# Shaping a minibinder for PTS sugar transporter subunit IIA

The target is the bacterial PTS sugar transporter subunit IIA.

Target sequence: MVSIRECVSRDLIFIKNEVPSKEKALDFLCSRIADFKKTEAAFLREAVLERESKISTGIGLGIAVPHGRLPGWGETTLSILLLRKPVEYDALDNKPVRLILLFISDRDKPCDHINLLSRISYILSEEDNLESLLKSETPEELYKSFIEYSTQV

Starting minibinder: MKRKRRIQELFKALEDFFKYIVKLVKKGDEDPEYDFEEFVERVAEFLEEEFDDDDDEDSRTYKAFFQLLITTMKEEVEELAEEAAERRRRR

Here is the predicted structure of the unmutated complex.
């Protein structure tokens, strides 16, 4: 079982007013994770875009959960971006996205990948949790709320 | 409250089934895609029974997340099966 507290760092939680496009949002998050892990952002971007090309991870309700797998990655790494102004994401409900949870997992640990996705899904499927996350005013608030909700899974 | 608990149990069942399928793919002894498709059908039946007459935001949200999870699990199984087949060809 993946530890959500170990997957997410305060340094990877962001609130921005807006981003120019879906591609720029993904570039931003991949670059932040790559800098945090001291590796090349291009590897992360390629893995995430390959997955995204099959079916959008913009699942509706203003949420997207882009993800990818890389060989030798080790511990799954999650980054969160909250937008004040939604971005067009080609979401399945044809509505723009405000909350993006991007993660990278080790290719040789597919159960860790699925476990994190399942736990994120459970957290966000609770309407009260989602509303609280969307109303966060600072990255610290967003981080603390997400960690709190993760203990309920 | 009963619905919330049953939904938690479904998420756990999906995770447990995925672990089982990963083991089958690594062994190479069976056809994991067939077993996975049967499991997906049972999940779809459960969701239809639990939320069939519900058109509220909660029911749509749960269905969307389960679909995301199932789609991602299918991708993981396909990649694992391809990797296993490639290893058998190269030894």
């Amino acid at each position: 079982m993946v530890s959500i507290r170990e997957c997410v760092s305060r340094d990877l939680i962001f609130i921005k007013n807006e981003v120019p496009s879906k591609e720029k949002a993904l570039d931003f998050l991949c670059s932040r994770i790559a800098d945090f892990k001291k590796t090349e952002a291009a590897f992360l971007r390629e893995a995430v875009l390959e997955r995204e090309s099959k079916i959008s991870t913009g699942i509706g309700l203003g949420i997207a959960v882009p993800h990818g797998r890389l060989p030798g990655w080790g511990e799954t790494t999650l980054s969160i971006l909250l937008l004040r102004k939604p971005v067009e994401y080609d979401a399945l409900d044809n509505k723009p996205v405000r909350l993006i949870l991007l993660f990278i997992s080790d290719r040789d640990k597919p159960c860790d990948h699925i476990n994190l996705l399942s736990r994120i899904s459970y957290i966000l499927s609770e309407e009260d949790n989602l509303e609280s996350l969307l109303k966060s005013e600072t990255p610290e608030e967003l981080y603390k709320s997400f960690i709190e909700y993760s203990t309920q899974v | 409250m009963k619905r919330k608990r049953r939904i938690q149990e479904l998420f756990k069942a999906l995770e447990d089934f995925f672990k089982y399928i990963v083991k089958l793919v690594k062994k190479g002894d069976e056809d994991p895609e067939y077993d996975f498709e049967e499991f997906v059908e049972r999940v779809a039946e459960f969701l239809e029974e639990e939320f069939d007459d519900d058109d509220d935001e909660d029911s749509r949200t749960y269905k969307a997340f389960f679909q995301l999870l199932i789609t991602t699990m299918k991708e993981e199984v396909e990649e694992l099966a391809e990797e296993a087949a490639e290893r058998r060809r190269r030894r």

Every structure and binding outcome here comes from computation rather than experiment.

## Design 1

E15->H + F65->V + E75->D + E76->Y comes out behind the starting binder, our first baseline, in the prediction. On binder helix 1, H15 loses the glutamate's hydrogen bonds to target N115 and S118. On helix 3, the small valine gives up F65's packing against target I63, L124 and S125. D75 keeps the salt bridge to target K54, while Y76 trades the one to R69 for a hydrogen bond. Any of these changes could contribute.

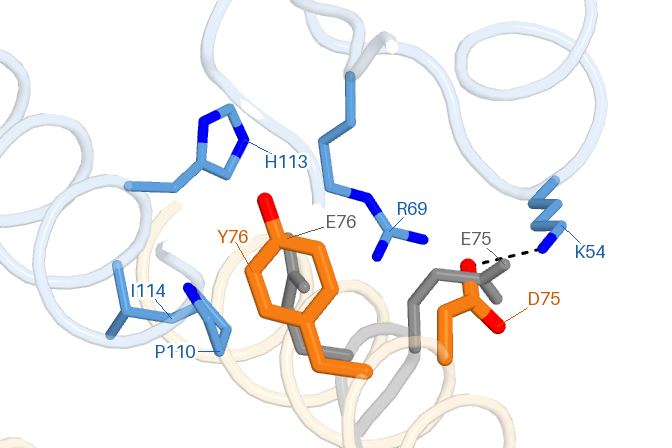
E76->Y and E75->D near target K54, R69 and H113, with old side chains gray, new ones orange and target residues blue. The close-ups each come from a single predicted structure, whose polar contacts are dashed; the text counts only contacts that most of the models share.

## Design 2

F18->H + K19->Y + E76->A + E83->D is predicted to bind more weakly. F18 lies against target P110, C111 and I114; histidine offers a hydrogen bond to the P110 backbone but is more polar. Y19 only grazes target C111, and D83 preserves the salt bridge to R107. Alanine is too short to keep E76's contacts with target H113 and I114, so poorer coverage of this patch may be the cost.

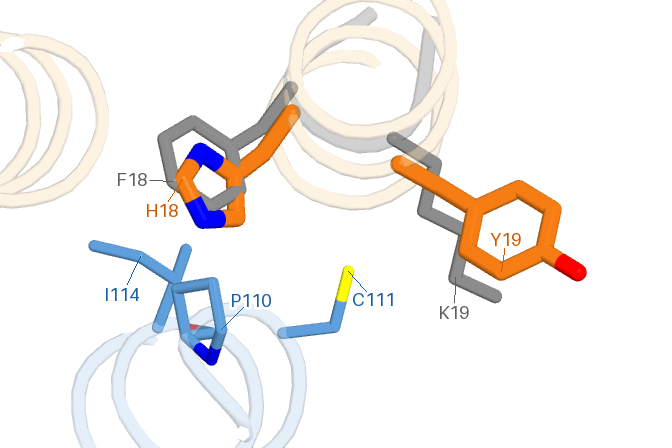
F18->H and K19->Y beside target P110, C111 and I114.

## Design 3

F18->L + F65->Y falls far behind in the prediction. The complex cannot be modelled reliably, so its contacts are unknown. Leucine removes the ring from the target's P110 patch, and tyrosine brings a hydroxyl to the largely nonpolar site around target I59 and L124. Either could be disruptive.

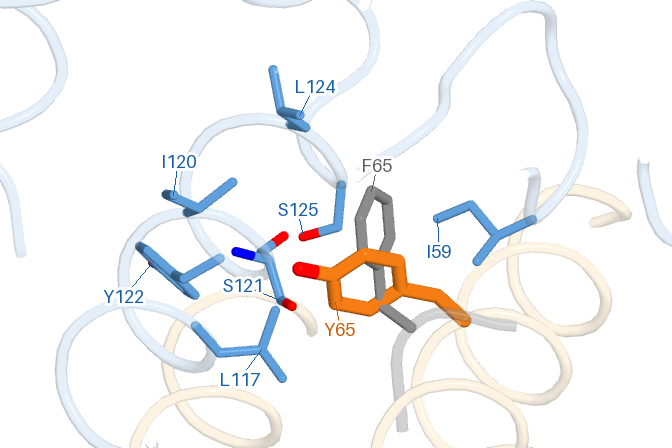
F65->Y laid onto the earlier design's pose, among target I59, L117, S121 and L124.

## Design 4

With E15->S + T72->Y, predicted binding is much weaker. The short serine still hydrogen-bonds to target N115 but no longer reaches S118. On binder helix 3, T72 sits against target H67, I114 and L117; tyrosine gains T57 and leaves I114. The ring may be too bulky here, though the serine could also be responsible.

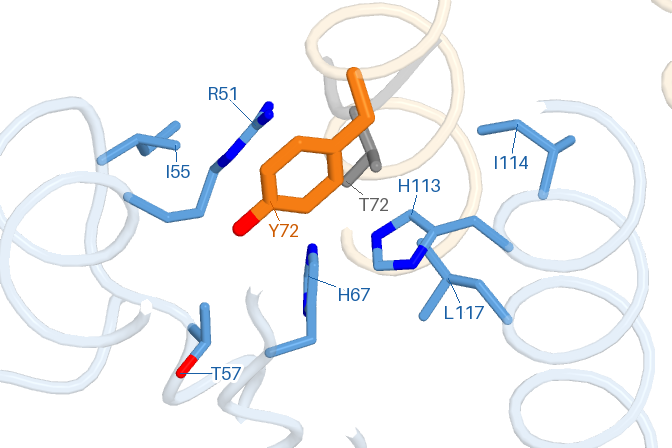
T72->Y among target T57, H67, I114 and L117.

## Design 5

E76->I comes out ahead in the prediction and becomes the baseline. Isoleucine gives up the salt bridge to target R69 and the hydrogen bond to H113, yet still packs against both and against I114. As the only mutation, it earns the credit. A branched hydrocarbon probably suits this spot better than a carboxylate, which must shed water to fit there.

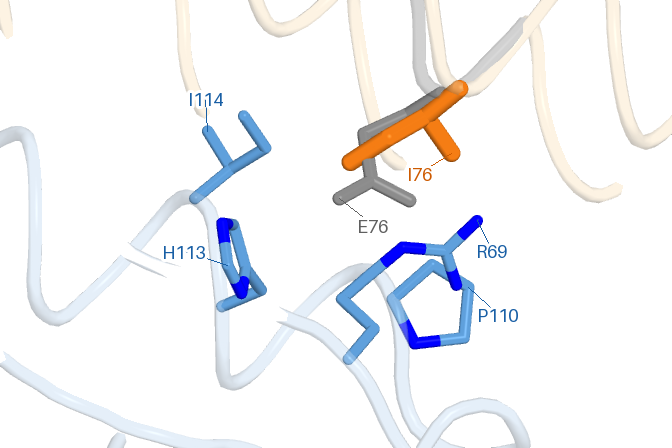
E76->I against target R69, H113 and I114.

## Design 6

K4->R + Q8->R + K19->E + D58->L is predicted to bind more tightly, and all four mutations enter the baseline. R4 retains the salt bridge to target E126 and adds hydrogen bonds to Y122 and S125. R8 stays against target Y122 and hydrogen-bonds to the Q152 backbone. E19 touches target C111 as the lysine did. L58 merely brushes target S125 but removes a negative charge near E127. Both the added hydrogen bonds and the reduced repulsion plausibly help.

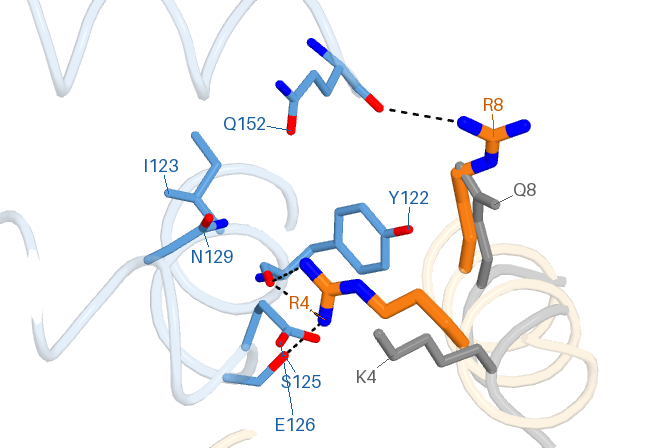
K4->R and Q8->R near target Y122, S125, E126 and Q152.

## Design 7

The prediction puts E15->D + F65->L behind the baseline. Aspartate keeps the hydrogen bonds to target N115 and S118 but, being shorter, stops packing against them. Leucine holds target I59 and S121 while losing L124 and S125. Both positions cover less surface, and this pair cannot show which matters.

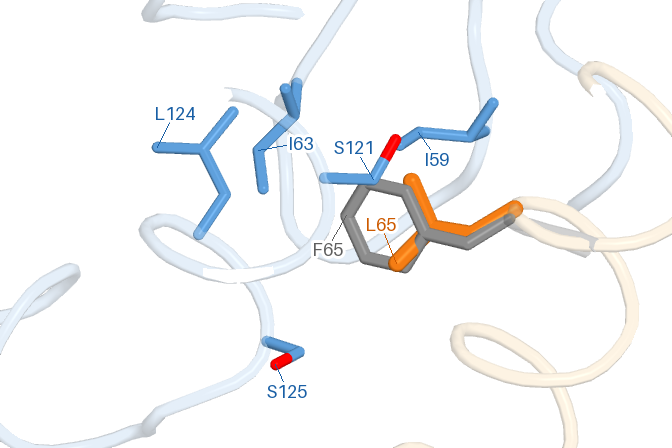
F65->L near target I59, S121, L124 and S125.

## Design 8

E15->K + F18->I + Y62->M + F65->Y is predicted to bind much more weakly. K15 loses the hydrogen bonds to target N115 and S118, and I18 loses P110. M62 adds target S121 to its S125 contact. Y65 leaves target L124 and S125 and hydrogen-bonds to the L117 backbone. As in design 3, a large predicted loss accompanies tyrosine at 65, but again F18 changes too.

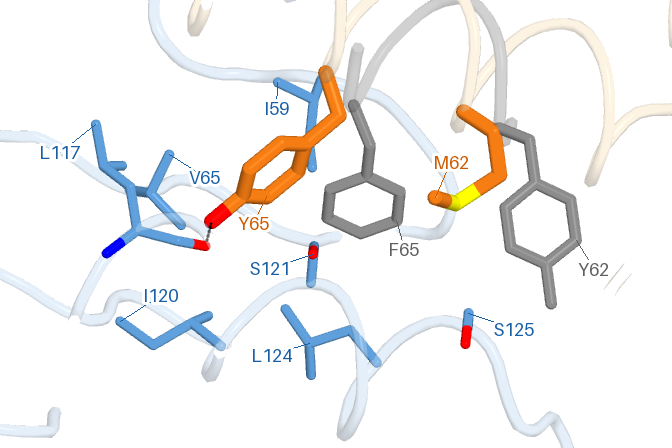
F65->Y and Y62->M near target I59, L117, S121 and S125.

## Design 9

E41->K + T72->D comes out level in the prediction, so the baseline stays. Position 41, on binder helix 2, has no lasting target contact with either side chain. D72 turns the threonine's hydrogen bond to target R51 into a salt bridge and hydrogen-bonds to H67 and H113, but stops packing on I114 and L117. The polar gains appear to offset the lost nonpolar contact.

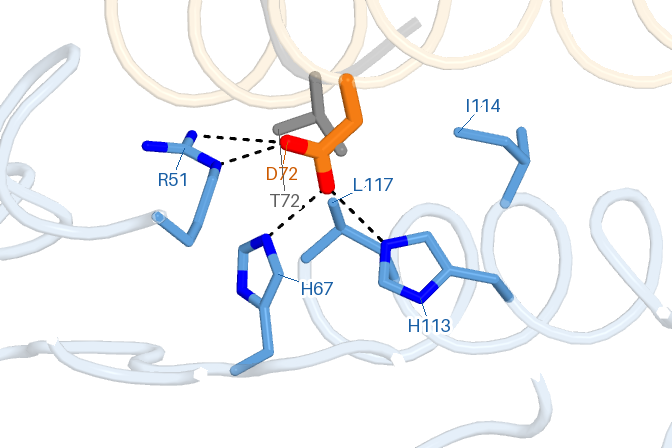
T72->D among target R51, H67, H113, I114 and L117.

## Design 10

T72->D alone also leaves predicted binding about the same and is not kept. The aspartate makes the same exchange, suggesting that E41->K contributes little. In both designs, binder E75 loses its salt bridge to target R51 as D72 gains one, so the new pairing may simply replace an old one.

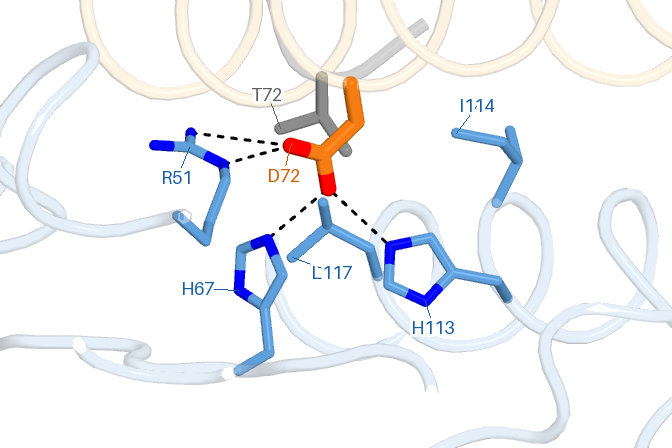
T72->D on its own beside target R51, H67 and H113.

## Design 11

I76->R + E83->Q lands far behind in the prediction. R76 puts a positive charge beside target R69 and abandons the packing on H113 and I114. Farther along binder helix 3, neutral Q83 loses the salt bridge to target R107 and hardly contacts it. Both mutations probably work against this positively charged part of the target.

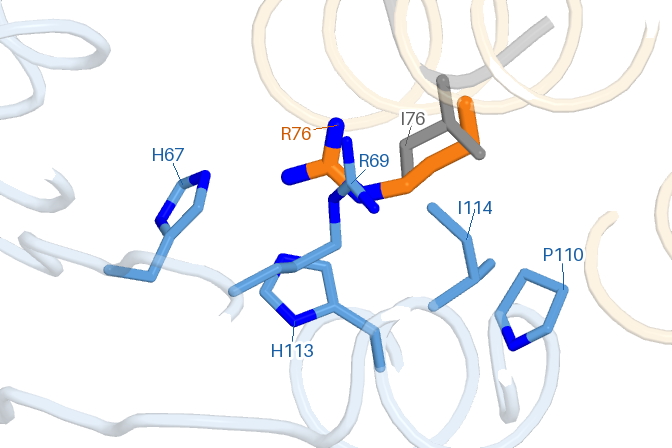
I76->R near target R69, H113 and I114.

## Design 12

For R8->V + F18->K, predicted binding is far weaker. V8 still touches target Y122 but cannot hydrogen-bond to the Q152 backbone. K18 keeps target C111 and hydrogen-bonds to N115, leaving P110 and I114. The binder also shifts, and its R4 loses the salt bridge to target E126. Replacing a nonpolar ring with a charge may unseat helix 1, although R8->V could contribute.

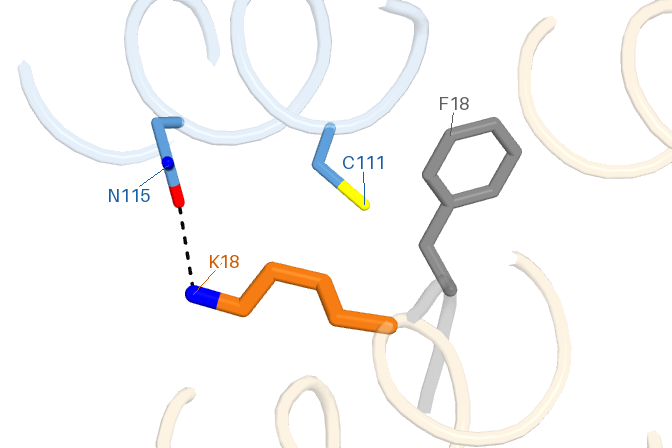
F18->K near target C111 and N115, with the old binder laid onto the new pose.

## Design 13

E15->L + L69->F + E75->Y + E79->I comes out far behind in the prediction. L15 packs on target I114 and N115 but cannot supply the glutamate's hydrogen bonds. F69 trades target L117 for I114. Y75 hydrogen-bonds to target E50 but loses the salt bridges to R51 and K54, and I79 loses the one to R69. Removing so many polar partners likely costs more than the added nonpolar surface returns.

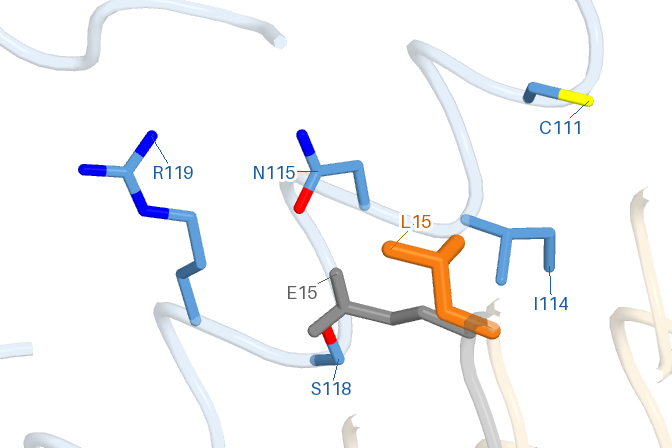
E15->L beside target I114, N115 and S118.

## Design 14

L69->Q + I76->D is predicted to bind much more weakly. Q69 keeps the leucine's contacts with target L117 and S118 and adds a hydrogen bond to S118, while binder E15 loses its own. D76 forms a salt bridge with target R69 but leaves H113 and I114. The two mutations make the binder's core contact surface more polar, which probably outweighs the new bonds.

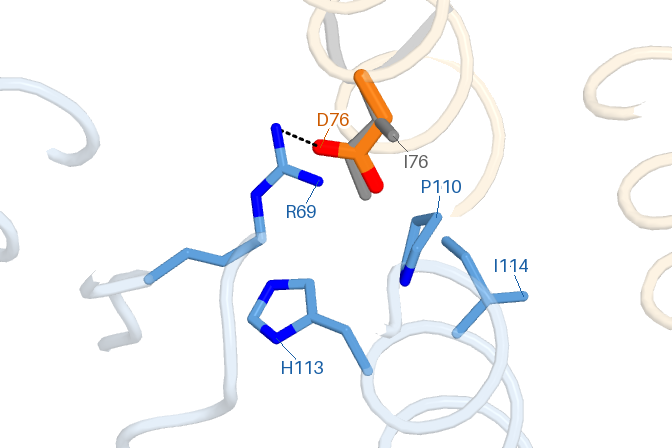
I76->D near target R69, H113 and I114.

## Design 15

E33->M + Y62->T comes out ahead in the prediction, and both mutations join the baseline. Position 33, on binder helix 2, makes no consistent target contact before or after. The smaller T62 packs on target S125, as the tyrosine did. Elsewhere, binder E57 gains a salt bridge to target K95 but also nears the like-charged D93, and R4 loses its salt bridge to E126. The contacts do not clearly explain the gain.

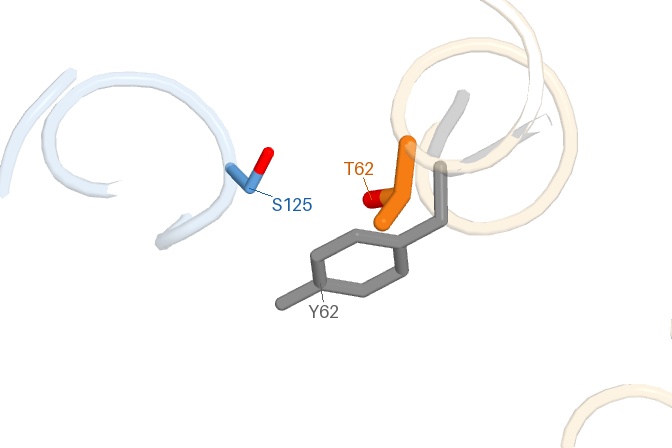
Y62->T beside target S125.

## Design 16

E41->K + T61->L makes no real difference to predicted binding and is not kept. K41 again has no stable target contact. Binder position 61 rests on the target loop of I59, G60 and L61, and leucine additionally reaches I63. However, binder F65 loses I63, so the packing may just be redistributed.

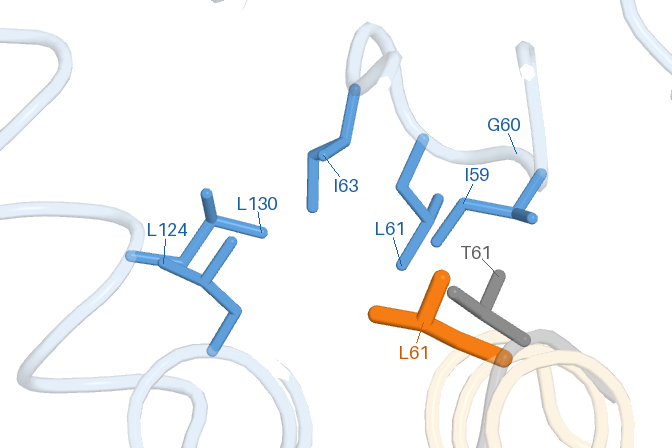
T61->L against target I59, G60, L61 and I63.

## Design 17

F65->L + L68->Q ties with the baseline in the prediction, and neither mutation is kept. Here L65 holds target I59, S121 and L124, exchanging I63 for S125. Q68 stays on target L117 and swaps packing on I59 for a hydrogen bond to R51. Leucine can thus serve at 65 in this setting, which casts suspicion on E15->D in design 7, though the backgrounds differ.

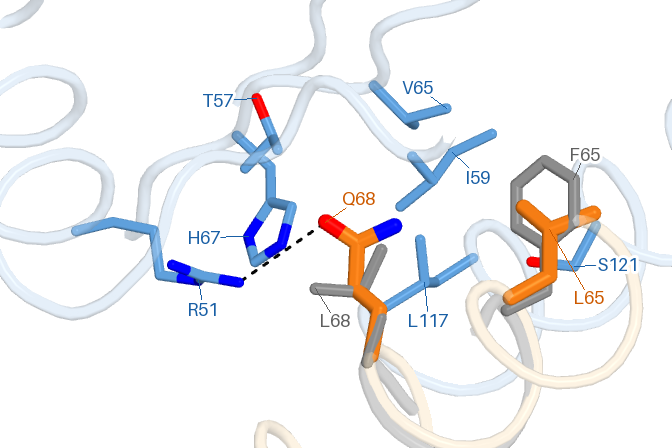
F65->L and L68->Q among target R51, I59, L117 and S121.

## What the target wants from a binder

Design 15 is the best overall and is predicted to bind far more tightly than the start, with a confidently modelled interface. It carries K4->R + Q8->R + K19->E + E33->M + D58->L + Y62->T + E76->I.

Final sequence: MKRRRRIRELFKALEDFFEYIVKLVKKGDEDPMYDFEEFVERVAEFLEEEFDDDDDELSRTTKAFFQLLITTMKEIVEELAEEAAERRRRR

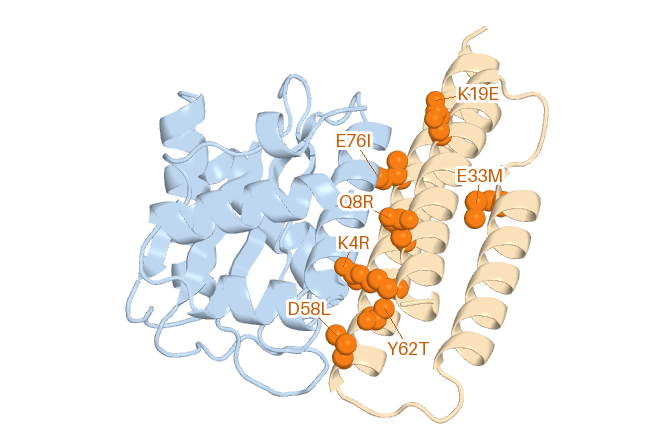
The final complex, with the target pale blue, the binder pale orange and side chains that differ from the start as orange spheres.

The predictions favor a largely nonpolar core on binder helices 1 and 3. F11 covers target S121 and Y122, F18 covers P110, C111 and I114, and F65, L68 and L69 span the surface from I59 to L117 and L124. Position 65 suits phenylalanine and can accept leucine. The clearest single lesson is isoleucine at 76, which is favored over glutamate despite the neighboring target R69.

Around that core, the predictions favor arginines at binder positions 4 and 8 near target Y122, an uncharged residue at 58, and glutamate at 15 facing N115 and S118. Acidic residues at 75, 79 and 83 complement target K54, R69 and R107. Threonine serves at 62, threonine or aspartate at 72, and threonine or leucine at 61.

The predictions argue against replacing binder E15 or F18, placing tyrosine at 65 or 72, putting a charge at 76, or stripping the acids from helix 3. Most of these cautions come from combined mutations, so they are less certain for any one position.